Mutations in a nanobody directed at a DUF6894 domain-containing protein

The target is a DUF6894 domain-containing protein from Alphaproteobacteria.

Target sequence: MPKYFIDVAEGTHFIEDEVGTILPDRESGRQVALQSLSDMIKEDLPTGENQTFIATVRDEQGEESYCAKITLSARSSTPLA

Starting nanobody, numbered sequentially along the chain: QVQLQESGGGLVQPGGSLRLSCAASGRISIANLMSWFRQAPGKEREFVATAGHDGSIVFYADSVQGRFTVSRDNAKNTVYLQMNSLKPEDTAVYYCAIKQFSLYEPPYEYWGQGTQVTVSS

All structures and binding outcomes here are computed by a predictive model, and none is measured experimentally.

The first design is K99R+L103N, both in the binder's CDR3. K99 forms a salt bridge with target D17 and hydrogen bonds with G20 and T21, while L103 rests on target M40 and F53. Provided both mutations are present, the binder's hold is predicted to loosen. R99 preserves the polar links, while N103 hydrogen-bonds to target E10 and H13 but leaves F53. The lost hydrophobic contact may be the cost, and the starting sequence remains the incumbent.

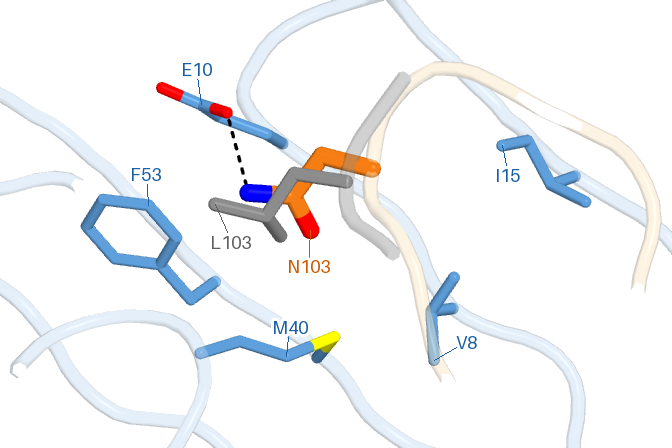
L103N is shown near target E10, M40 and F53, with the old side chain gray, the new one orange and target residues blue. These views use one predicted model apiece and draw its polar contacts as dashes; some don't hold up in repeat predictions, and the text doesn't count them.

A31K changes a CDR1 alanine lying against D39 and M40 of a target helix. It is predicted to be strongly unfavorable for binding. The model cannot place this binder reliably, so no contacts explain the result, although lysine may be too long for the site.

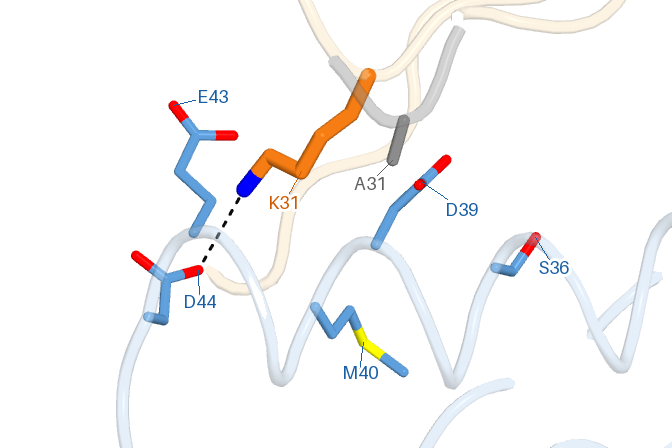
A31K is shown near target S36, D39 and M40.

F59Q+F101W alters two aromatic residues. F59 in CDR2 touches target L23, P24, S28 and V32, and F101 in CDR3 touches target I6, V32, S36 and M40. This variant is predicted to bind much worse. W101 keeps the same partners, whereas Q59 gives up L23 and V32 and hydrogen-bonds to S28 and Q31. Lost nonpolar packing or tryptophan's bulk could be responsible.

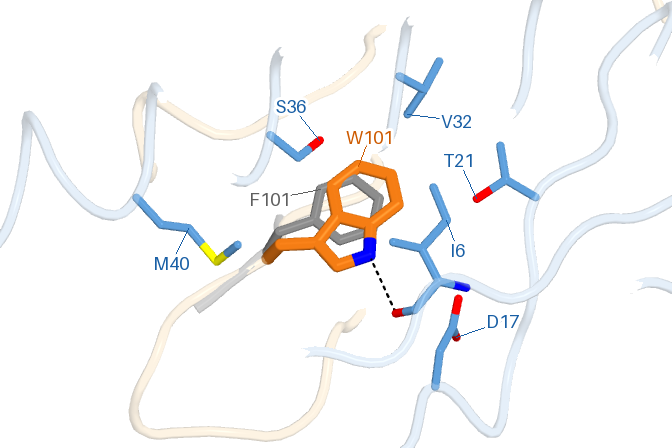
F101W is shown near target I6, V32, S36 and M40.

K99I replaces the lysine bonded to target D17, G20 and T21. If it is introduced, binding is expected to improve. I99 loses those bonds and settles against target V19. Burying a charge costs favorable contact with water, which the lysine's bonds may not repay. This design becomes the incumbent.

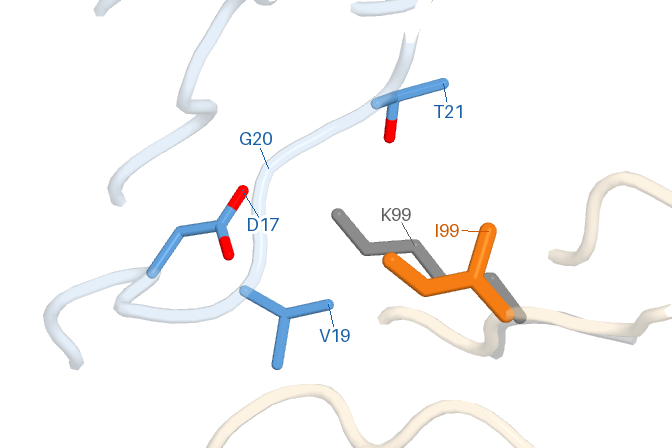
K99I is shown near target D17, V19, G20 and T21.

I57V+Y108H shortens a CDR2 residue touching target Q31 and Q35 and replaces a CDR3 tyrosine that grazes target V19. Once both are introduced, the modelled interaction persists about unaltered. V57 retains only Q35, H108 has no stable partner, and binder S56 gains a hydrogen bond to Q35. The lost contacts appear peripheral or compensated, and the incumbent stays.

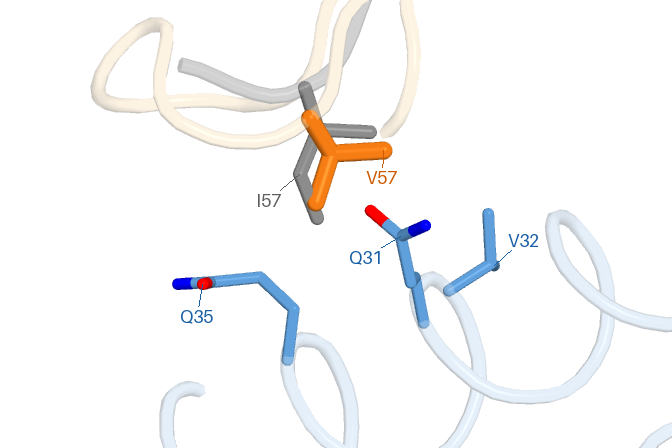
I57V is shown near target Q31, V32 and Q35.

A31P+P107N changes the alanine beside target D39 and M40 and a CDR3 proline resting on target D17. With both present, the predicted hold loosens sharply. P31 adds target S36, and N107 hydrogen-bonds to D17 and touches V19, but binder I30 loses D39, K42 and its backbone bond to E43. Proline may distort CDR1, while removing one may relax CDR3.

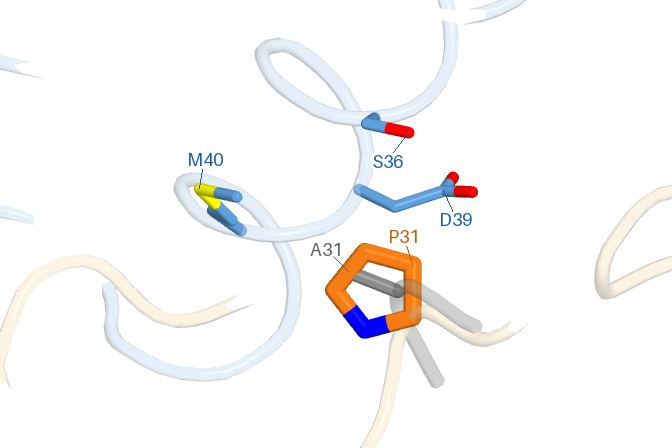
A31P is shown near target S36, D39 and M40.

I30R+Y104R places arginines in CDR1, where I30 touches target D39, K42 and E43, and in CDR3, where Y104 touches target D44. The pair is predicted to be favorable for binding. R30 forms a salt bridge with D39 despite the like charge of nearby K42, R104 bridges to target E10 and D44, and binder A31 shifts onto S36. Positive charge plausibly suits this acidic surface, though neither arginine is tested alone. Both enter the incumbent.

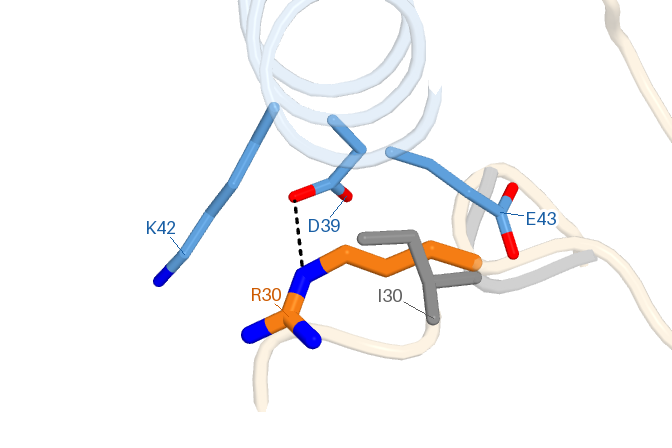
I30R is shown near target D39, K42 and E43.

A31Y+R104I+P107I replaces the binder residues contacting, respectively, target S36, the E10 and D44 pair, and D17. The variant is expected to bind far worse. Y31 moves to D39 and I107 spreads over target I15, D17 and V19, but I104 only brushes I15. The missing salt bridges and crowding at position 31 are both plausible causes.

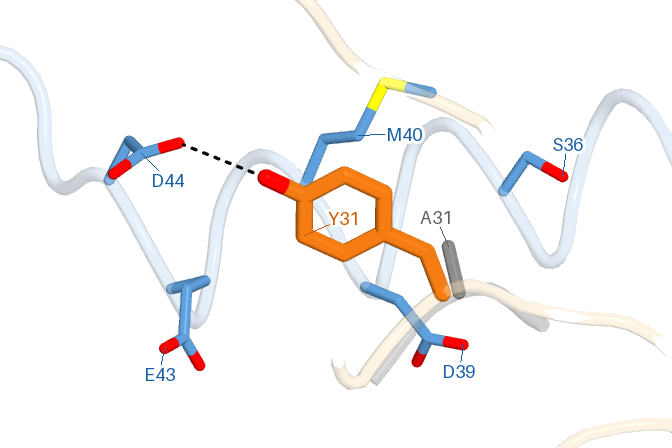
A31Y is shown near target S36, D39 and M40.

F59W+R104L enlarges the ring on target L23, P24, S28 and V32 and removes the arginine paired with E10 and D44. If both are introduced, binding is expected to weaken. W59 loses S28, L104 scarcely reaches target I15, and binder F101 and L103 both leave M40. Loss of the salt bridges may again contribute.

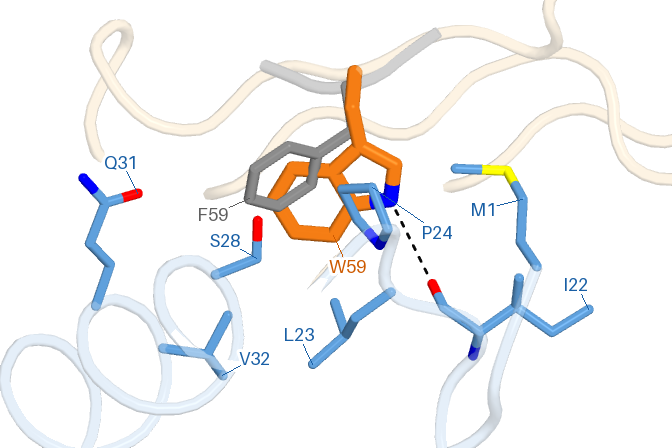
F59W is shown near target L23, P24, S28 and V32.

S29I+E109W changes a CDR1 serine that grazes target E43 and a CDR3 glutamate touching target V19. Once they are introduced, the computed interaction remains much the same. I29 stays marginal, while W109 touches V19 and T21 and hydrogen-bonds to the G20 backbone. Binder I99 loses V19 and F37 loses target I22, so gains and losses may cancel. Neither mutation is kept.

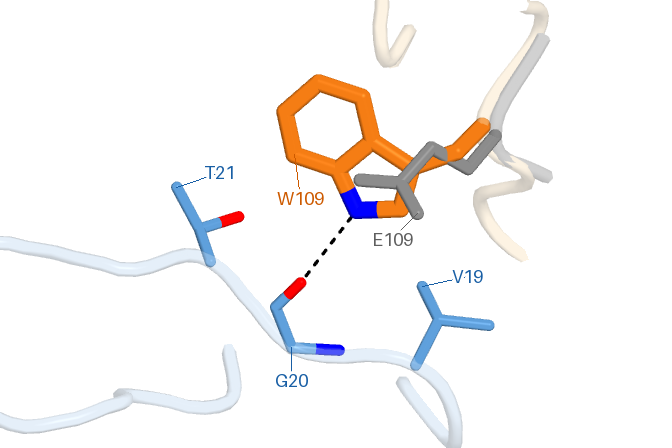
E109W is shown near target V19, G20 and T21.

D54Y+P106R replaces a CDR2 aspartate in faint contact with target Q35 and a CDR3 proline on target I15. Provided both are present, the hold is predicted to loosen. R106 keeps I15 and adds a salt bridge to target E18. Y54 reaches target D39 and K42, which binder R30 no longer packs against. Displacing R30 or losing proline's rigidity may outweigh the new bridge.

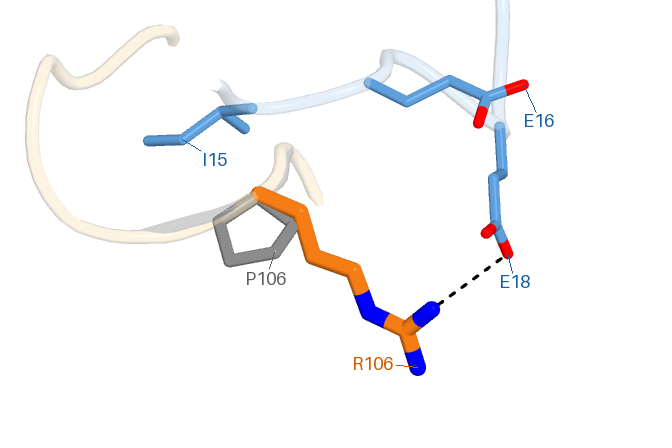
P106R is shown near target I15, E16 and E18.

D54S alone shortens the aspartate at the edge of target Q35. It is predicted to be neutral for binding. S54 sits more closely against Q35, while binder I57 loses target V32, apparently an even exchange. The incumbent is retained.

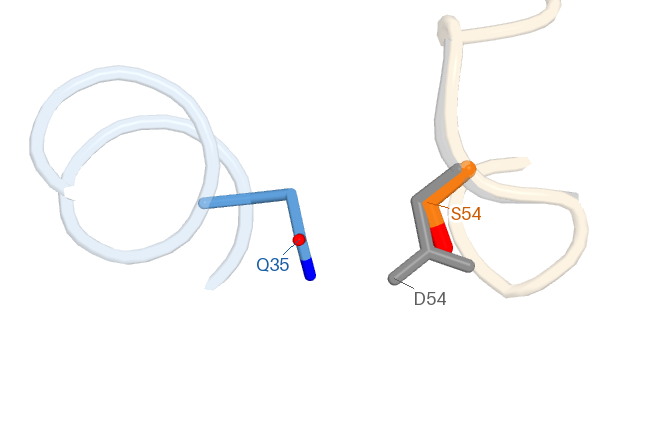
D54S is shown near target Q35.

D54T puts a branched hydroxyl side chain in the same spot beside target Q35. This variant is predicted to bind about equally. T54 also makes only glancing contact, which suggests that the aspartate's charge contributes little. It is not carried forward.

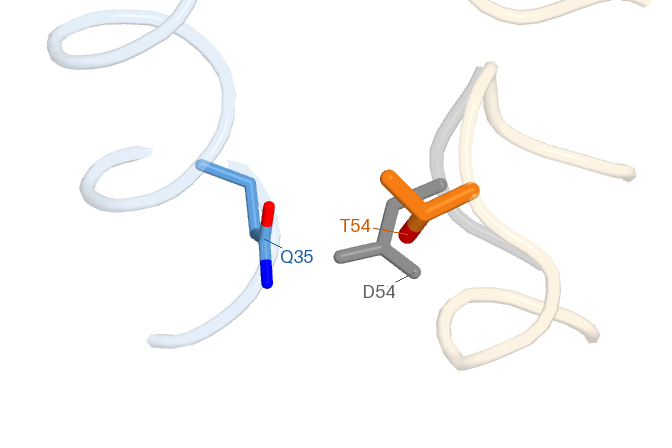
D54T is shown near target Q35.

L103G removes a side chain that in the incumbent touches target E10, M40 and F53. If it is introduced, predicted binding weakens. G103 only skims the surrounding residues, and binder F101 loses M40. Glycine likely leaves a hydrophobic pocket empty and makes CDR3 more flexible.

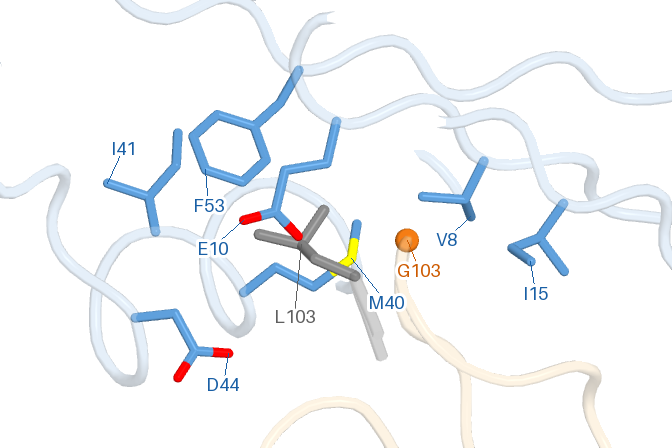
L103G is shown near target E10, M40 and F53.

D54N+R104L+P107A alters the binder's light contact with target Q35, its salt bridges to E10 and D44, and its packing on D17. Once all are introduced, the modelled interaction weakens greatly. None of the new side chains makes more than slight contact. Since small polar replacements at 54 are tolerated, the CDR3 mutations are the likelier cause.

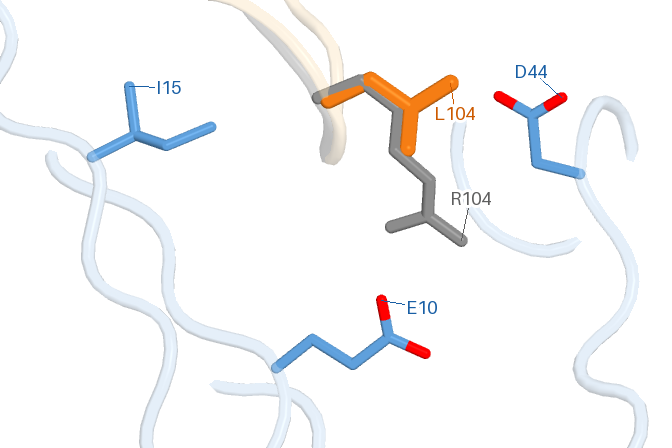
R104L is shown near target E10, I15 and D44.

F59Q alone replaces the ring spanning target L23, P24, S28 and V32. With it present, the binder's hold is expected to loosen. Q59 keeps P24 and hydrogen-bonds to S28 but loses L23 and V32. A polar bond seems a poor substitute for covering these nonpolar residues, which may partly explain F59Q+F101W as well.

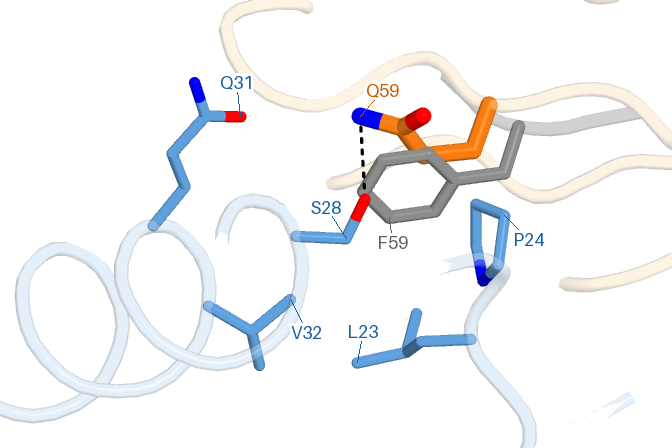
F59Q is shown near target L23, P24, S28 and V32.

L103N alone puts an amide in place of the leucine on target E10, M40 and F53. It is predicted to be unfavorable for binding. N103 hydrogen-bonds to E10 and, through its backbone, to H13, but leaves M40 and F53. As with glycine, the likely problem is lost hydrophobic packing.

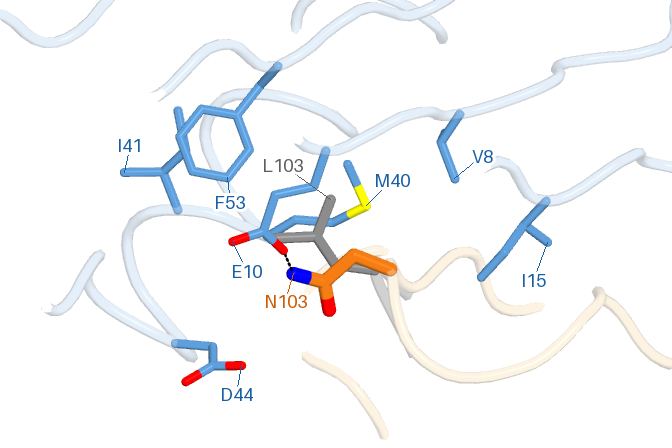
L103N is shown near target E10, M40 and F53.

S29L+D54S+L103F changes the residues grazing target E43 and Q35, along with the leucine on E10, M40 and F53. The variant is predicted to bind better and becomes the incumbent. L29 remains marginal, and S54 rests on Q35. F103 keeps leucine's partners, extends to target V8, A9, L37 and I41, and makes a backbone hydrogen bond to H13. Fuller occupation of the pocket is the likeliest explanation, since D54S alone is neutral, but L103F is not tested separately.

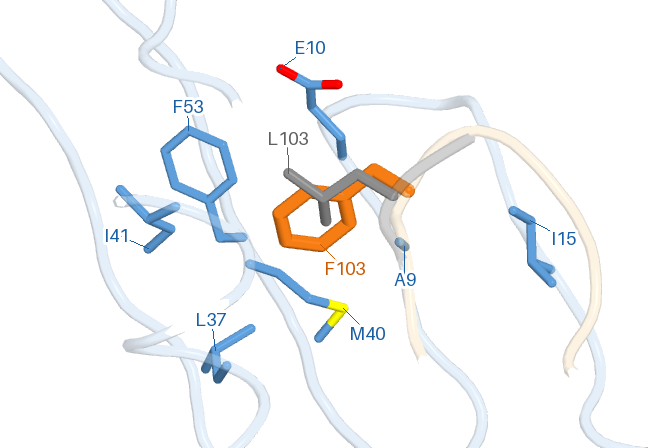
L103F is shown near target L37, M40, I41 and F53.

This last incumbent is the best design overall, carrying S29L+I30R+D54S+K99I+L103F+Y104R. Its interface is modelled with confidence, and it is predicted to bind far better than the starting nanobody.

Final sequence: QVQLQESGGGLVQPGGSLRLSCAASGRILRANLMSWFRQAPGKEREFVATAGHSGSIVFYADSVQGRFTVSRDNAKNTVYLQMNSLKPEDTAVYYCAIIQFSFREPPYEYWGQGTQVTVSS

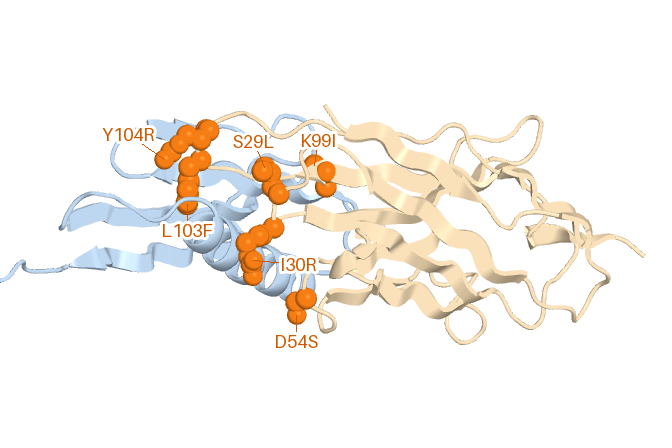
The final complex is shown with the target pale blue, the binder pale orange and the side chains that differ from the start as orange spheres.

Against this target, the predictions favor a hydrophobic core with positive charge at its rim. Binder position 103 does best with a large nonpolar side chain, phenylalanine in the best design, among target V8, L37, M40, I41 and F53. F101 adjoins it on target I6 and M40, and F59 covers target L23 and V32. Isoleucine is preferred to lysine at 99, beside target V19. Arginines at 30 and 104 are favored as a pair, facing the target's acidic helix residues and E10, although the D39 salt bridge is absent from the final model.

The predictions argue against glycine or asparagine at 103 and glutamine at 59, even where the amides add hydrogen bonds. Alanine is the safest choice at 31, where every larger residue tried accompanies a steep predicted loss. Designs with aliphatic residues at 104 or without proline at 106 or 107 are also predicted to fare worse, though those mutations occur only in combinations. Position 29 appears permissive, and position 54 accepts small polar residues with little predicted change in binding.